# A nanobody against a flagellar FlbD family protein

## The starting interface

The starting design is a nanobody (VHH) of 121 residues that lays its CDR3 along a strand of the target, a flagellar FlbD family protein from Exiguobacterium, while CDR1 and CDR2 meet a neighbouring helix. All structures and binding effects here are inferred by computation, not observed in experiments.

Target sequence: MITLTTLRETPLVLNAILIEAVRSTPDTTIQLVGGQTYVVKETLEEVKDATIDFYRQVGLTGLNSARRLEDGRRKEEE

Starting design: QVQLVESGGGLVQAGGSLRLSCAASGRLDNELFMGWFRQAPGKEREFVAVVFILAGRPDYAHSVKGRFTISRDNAKNTVYLQMNSLKPEDTAVYYCAVELDDEDGELIMYWGQGTQVTVSS

Predicted starting complex, target first:
Amino acid sequence: MITLTTLRETPLVLNAILIEAVRSTPDTTIQLVGGQTYVVKETLEEVKDATIDFYRQVGLTGLNSARRLEDGRRKEEE
Amino acid sequence: QVQLVESGGGLVQAGGSLRLSCAASGRLDNELFMGWFRQAPGKEREFVAVVFILAGRPDYAHSVKGRFTISRDNAKNTVYLQMNSLKPEDTAVYYCAVELDDEDGELIMYWGQGTQVTVSS
Repeated sequence: MITLTTLRETPLVLNAILIEAVRSTPDTTIQLVGGQTYVVKETLEEVKDATIDFYRQVGLTGLNSARRLEDGRRKEEE
Repeated sequence: QVQLVESGGGLVQAGGSLRLSCAASGRLDNELFMGWFRQAPGKEREFVAVVFILAGRPDYAHSVKGRFTISRDNAKNTVYLQMNSLKPEDTAVYYCAVELDDEDGELIMYWGQGTQVTVSS
């Protein structure tokens, strides 16, 4: 999961695997698989960086469990 | 600019196995992951399995964990989905996907045309 910020300054939590497109025109727009669209305050580069960081964390879940459990999840729940 | 070609779908009895292949070609310099999604009639497209390119570690939807195995041949830019212990609820069009940082600096997922998997009871 990655946490972003809506234009109304509220948190938005997304499953990064479901991100189909991230574009800037000029607001950063995120399209999910299934058609949902969100506009966020983060820049295109900030969203990409958060997504890449998430992919690295998921890739290390079997090797480094301490980070994943800060939010209470177990490996088997992925 | 990116092309994905799926193969290996078909009709199989419940409890059977199929192996899907997806060959990727074109400009793949900045791949983030390759994976499989599926869409059953009247339902939304759902995640099945993924391999993250940088980490090489797979991840799976809960409904397929233990039955499906994703793997990748880096030399061929091909991802495979081994589907064992198939159930009728696995019936769907299976889509290969790759997500990459494209030429315009945007994050974009590219899709194959899909391959039909039908599991009869």

Positions are numbered sequentially along each chain, not by an antibody scheme. The backbones of binder L107 and M109 hydrogen-bond to those of target V22 and E20. Binder D101 and E106 form salt bridges with target K48 and R23. Binder L32, F33 and F52 gather around target Y55, and framework residues cover target I17 and V33.

Each trial mutates the incumbent, meaning the best design so far, and is compared with it.

## CDR3 and the target strand

Q: Do G to D at position 105 and E to D at position 106 leave binding intact?

A: No, they are predicted to impair it, and the starting design stays. In the incumbent, the G105 backbone hydrogen-bonds to target K48, and E106 pairs with target R23. The variant cannot be placed reliably, so its contacts are unknown. Losing glycine's flexibility or shortening the acid's reach could be responsible, but the trial does not separate them.

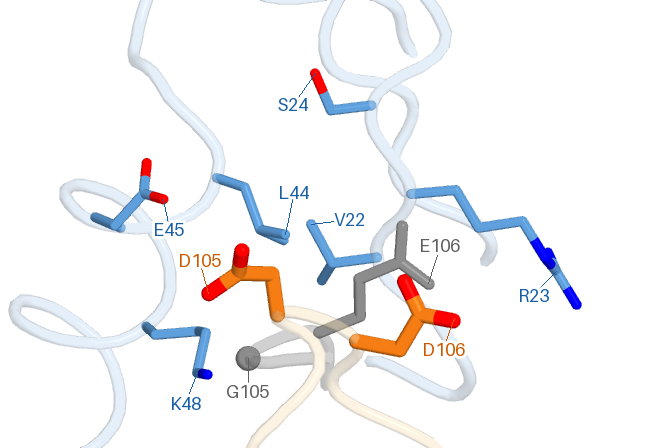
G to D at 105 and E to D at 106 near target R23 and K48, with old side chains gray, new ones orange and target residues blue. The close-ups each come from a single predicted structure, whose polar contacts are dashed; the discussion ignores those that don't recur across predictions.

Q: Does I to P at position 108 favour binding or disfavour it?

A: It strongly disfavours predicted binding and is dropped. I108 rests on target A21, between the two binder residues that pair with the target's backbone. No dependable complex emerges with proline, whose ring restricts the backbone and plausibly distorts this pairing.

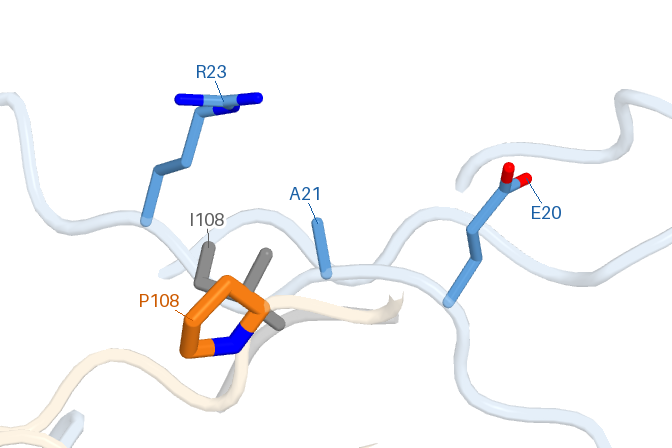
I to P at 108, with target E20, A21 and R23.

Q: Does D to N at position 59, together with I to P at position 108, make the binder stick better?

A: No, predicted binding is much worse, and neither mutation is kept. Binder D59 in CDR2 lies against target V58, and I108 against target A21; the variant's arrangement is uncertain. Proline alone already causes a large loss, so this says little about removing the charge at 59.

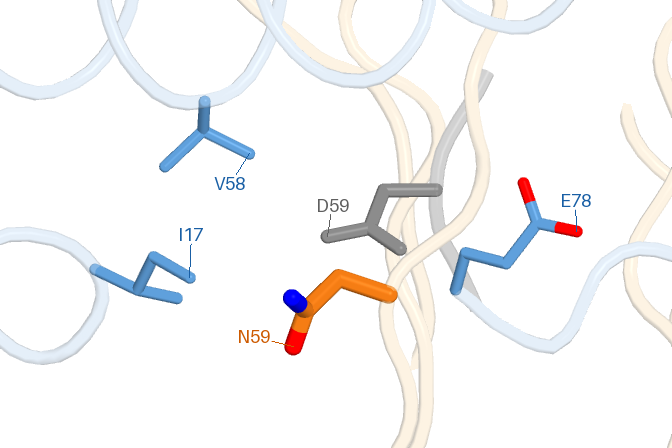
D to N at 59, with target I17, V58 and E78.

## The target helix and nearby loops

Q: What do L to E at position 54 and E to Q at position 99 predict for target engagement?

A: Probably much stronger engagement, and this variant becomes the incumbent. In CDR2, L54 has no lasting contact, whereas E54 lies against target R56 and forms a salt bridge. In CDR3, E99 hydrogen-bonds to target Y55. Q99 keeps that bond, packs against the ring and adds hydrogen bonds to the backbone of target A16 and I19.

An amide can donate hydrogen bonds to backbone carbonyls, which a charged carboxylate cannot, so glutamine may suit this site better. Binder F33 also gains contact with target I17, while binder D59 and I108 ease away from target V58 and A21. Neither mutation is tested alone here, so the gain belongs to the pair.

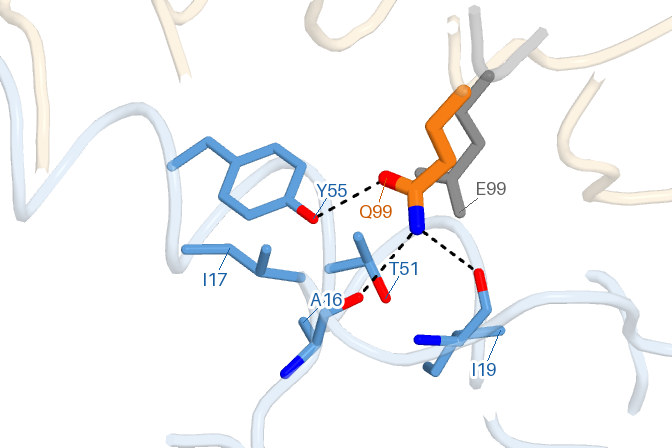
E to Q at 99, with target A16, I17, I19, T51 and Y55.

Q: R to A at position 57 with I to E at position 108: good idea or bad idea for binding?

A: Neither, really. Predicted binding holds steady, and the incumbent stays. Binder R57 now only grazes target G59, G62 and L63, and A57 sits against G59. I108 brushes target E20 and A21, while E108 makes a salt bridge with target R23. Binder F37 shifts from target V33 to L18. The new charge pair brings no net benefit, perhaps because it is exposed to water or offset by the other mutation.

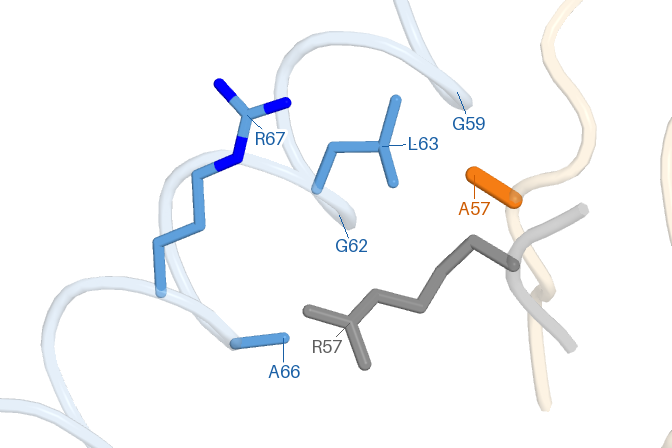
R to A at 57, with target G59, G62, L63, A66 and R67.

## The nonpolar surface around target I17 and Y55

Q: Do F to D at position 52 and M to L at position 109 leave binding intact?

A: No, they are predicted to impair it severely, and both are discarded. Binder F52 covers target I17, Y55 and V58, while M109 pairs with the target E20 backbone and lies against E20 and V33. The variant has no trustworthy placement. Putting a small acid on a nonpolar patch is the likelier cause, although branched leucine may also fit poorly.

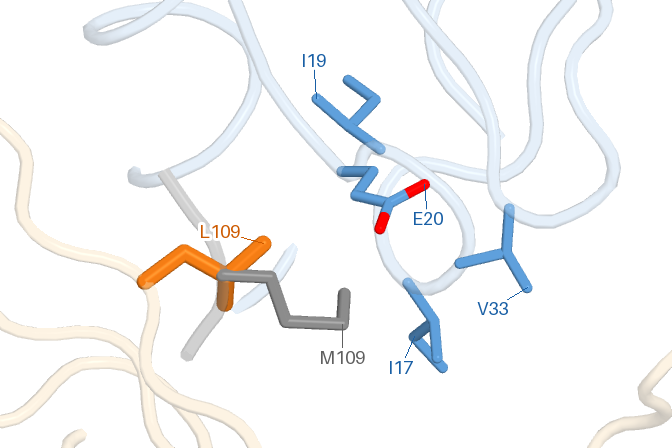
M to L at 109, with the variant laid onto the earlier design's pose beside target I17, I19, E20 and V33.

Q: Does L to Y at position 32 favour binding or disfavour it?

A: It favours predicted binding, and Y32 joins the incumbent. Both side chains in this CDR1 position rest on target I52 and Y55, but the broader ring may cover the helix better. Elsewhere, binder E106 gains a hydrogen bond to the target S24 backbone and L107 reaches target I19, while D101 packs less against target K48. The benefit may therefore include a small resettling of CDR3.

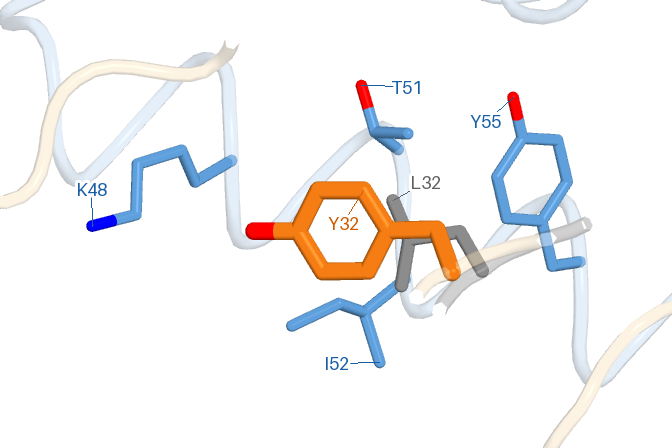
L to Y at 32, with target K48, T51, I52 and Y55.

## The edges of the site

Q: With Y32 in place, do R to A at position 57 and I to E at position 108 make the binder stick better?

A: No, predicted binding stays roughly where it is, and the pair is not adopted. Binder R57 touches target G59 and G62, whereas A57 touches only G59. E108 replaces isoleucine's faint contacts with a salt bridge to target R23, and binder E106 gains one with R23 too. Again, added charge pairing here does not yield an overall gain.

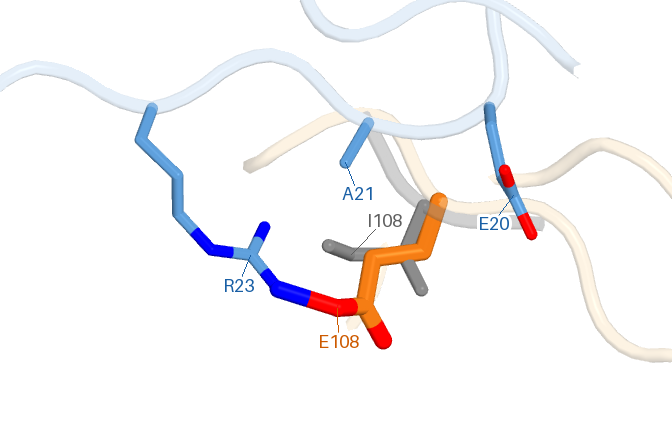
I to E at 108, with target E20, A21 and R23.

Q: What is the predicted consequence of A to T at position 55 for target engagement?

A: Probably stronger engagement, and T55 is carried forward. Binder A55 has no consistent contact, and T55 only skims target Y55 and R56, which hardly explains the gain. Nearby, binder R57 acquires a hydrogen bond to the target R56 backbone and contact with target L60, and binder D59 returns to target V58. Threonine may act indirectly by shaping CDR2.

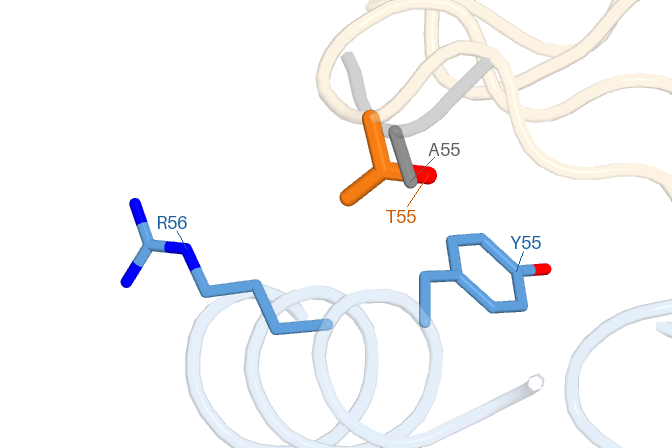
A to T at binder position 55, with target Y55 and R56.

## CDR1 against the helix

Q: Is F to E at position 33 a good idea or a bad idea for binding?

A: A bad idea in the model: expected affinity drops sharply, and F33 stays. Its ring lies against target I17 and Y55, and with glutamate no reliable complex is found. The mutation probably both removes nonpolar packing and puts a charge where water cannot easily reach it.

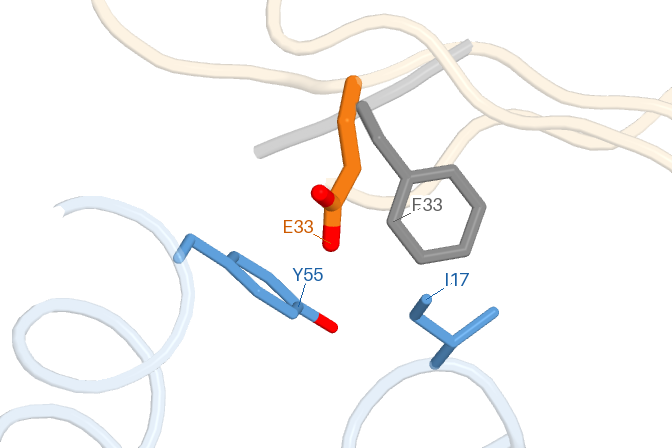
F to E at 33, with the variant laid onto the earlier design's pose beside target I17 and Y55.

Q: Do Y to F at position 32 and G to A at position 105 leave binding intact?

A: No, they impair predicted binding, and the incumbent stands. F32 keeps tyrosine's contacts with target I52 and Y55 and adds T51. A105 loses glycine's backbone hydrogen bond to target K48, only brushing L44 and K48. Binder D101 packs closer to target K48, but E106 loses its bond to target S24 and L107 leaves target I19.

Both trials that replace G105 fare worse, suggesting that the loop prefers glycine. Each includes another mutation, however, and here the missing hydroxyl at 32 could matter.

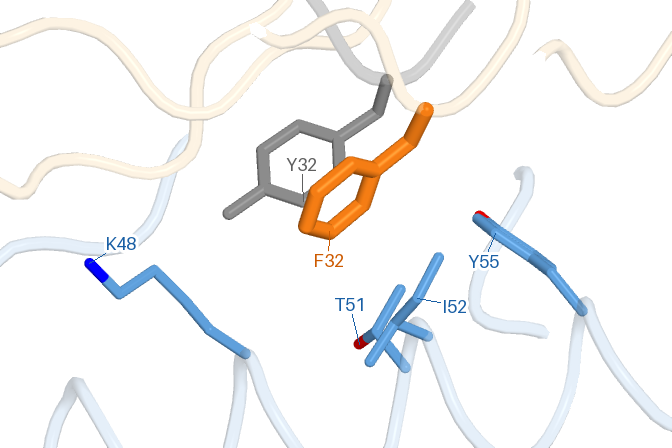
Y to F at 32, with target K48, T51, I52 and Y55.

Q: Does F to Y at position 33 favour binding or disfavour it?

A: Neither, the prediction suggests, so F33 remains. Y33 preserves the packing on target I17 and Y55 and adds a hydrogen bond to the I17 backbone. Binder F37 and M109 also pick up target L18 and I19. Set beside the glutamate result, this suggests that the ring is what matters; the new bond may only repay the cost of taking the hydroxyl out of water.

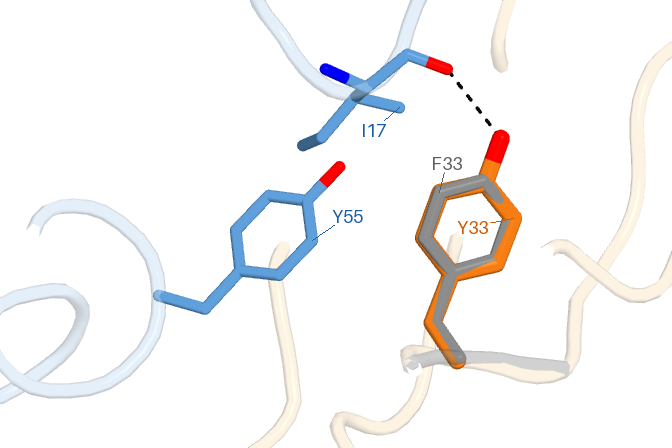
F to Y at 33, with target I17 and Y55.

## The target's basic residues

Q: Does E to S at position 54 make the binder stick better?

A: No, predicted binding is about level, and E54 is retained. Serine gives up the salt bridge and scarcely reaches target R56, and binder R57 loses its bond to that residue's backbone. The salt bridge thus seems dispensable, which hints that Q99 supplies much of the earlier joint gain.

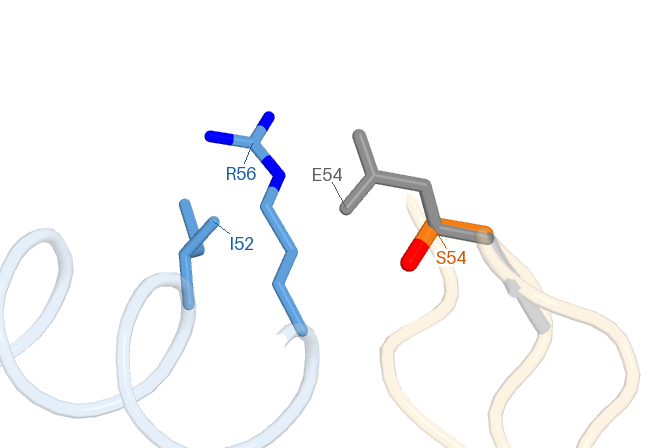
E to S at 54, with target I52 and R56.

Q: How is D to E at position 101 predicted to affect target engagement?

A: Probably no change, so D101 stays. Both acids form a salt bridge with target K48, and the longer glutamate also packs against it. Binder Y32 gains target T51 as L107 loses target I19. The flexible lysine can apparently accommodate either length.

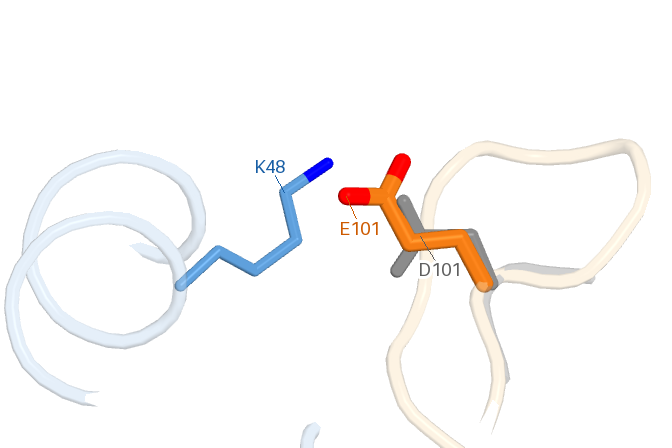
D to E at 101, with target K48.

## The strand–helix junction and CDR2

Q: L to Y at position 107: good idea or bad idea for binding?

A: Bad idea; predicted binding falls a long way, and L107 is kept. Leucine sits on target I19 and V22 and pairs with the V22 backbone. Tyrosine keeps all this, reaches target V47, K48 and T51, and hydrogen-bonds to T51. Binder Y32 and D101 also gain packing, but E106 loses its hold on target R23 and S24.

The added contacts do not explain the loss. The larger ring may crowd the space between strand and helix and push the neighbouring backbone away.

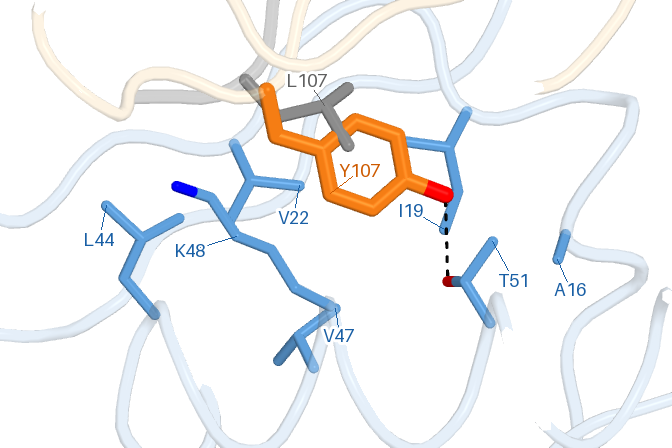
L to Y at 107, with target A16, I19, V22, L44, V47, K48 and T51.

Q: Does T to S at position 55 leave binding intact?

A: Yes, predicted binding is essentially untouched, and the incumbent keeps T55. Serine loses threonine's light touch on target Y55 and R56 without evident cost. Threonine's advantage over alanine therefore seems unlikely to come from that touch, and may involve the hydroxyl it shares with serine.

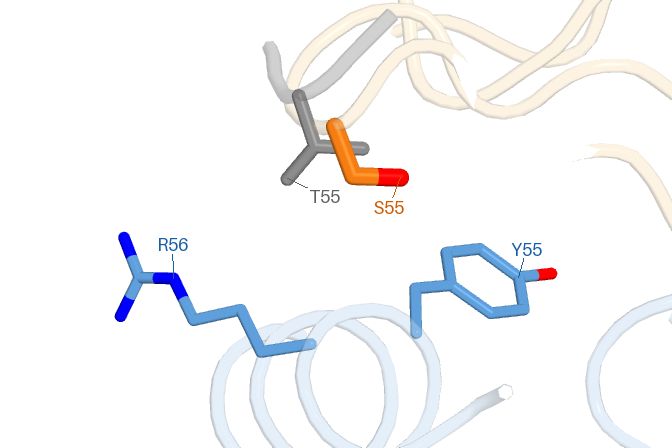
T to S at binder position 55, with target Y55 and R56.

## What this target wants from a binder

The best design overall carries L to Y at position 32, L to E at position 54, A to T at position 55 and E to Q at position 99. Its interface is modelled with confidence, and it is predicted to bind far better than the start.

Final design: QVQLVESGGGLVQAGGSLRLSCAASGRLDNEYFMGWFRQAPGKEREFVAVVFIETGRPDYAHSVKGRFTISRDNAKNTVYLQMNSLKPEDTAVYYCAVQLDDEDGELIMYWGQGTQVTVSS

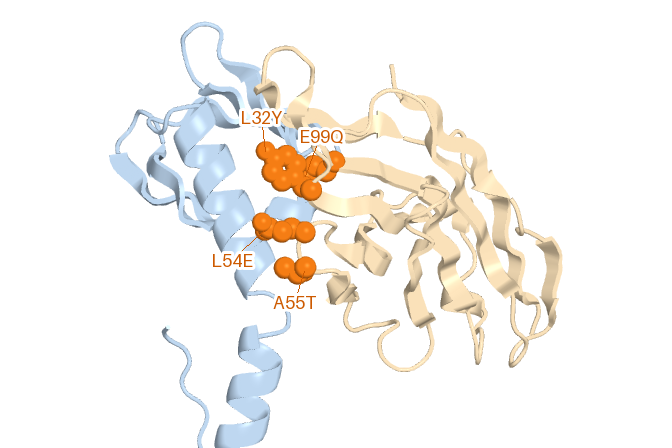
The final complex, with the target pale blue, the binder pale orange and side chains that differ from the start as orange spheres.

The predictions favour aromatic cover for the target's nonpolar patch of I17, I52, Y55 and V58: tyrosine at binder position 32, phenylalanine or tyrosine at 33, and probably phenylalanine at 52. They also appear to favour a neutral amide at 99, bonding to target Y55 and the backbone of A16 and I19.

Along the target strand, they favour preserving the backbone pairing of binder 107 and 109 with V22 and E20, with leucine at 107 and, less certainly, glycine at 105. The edges are more permissive: threonine or serine serves at binder 55, either acid at 101, and glutamate or serine at 54.

They argue against an acid at 33 and probably at 52, proline at 108 and a bulky ring at 107. Extra salt bridges or contacts alone do not reliably improve predicted binding.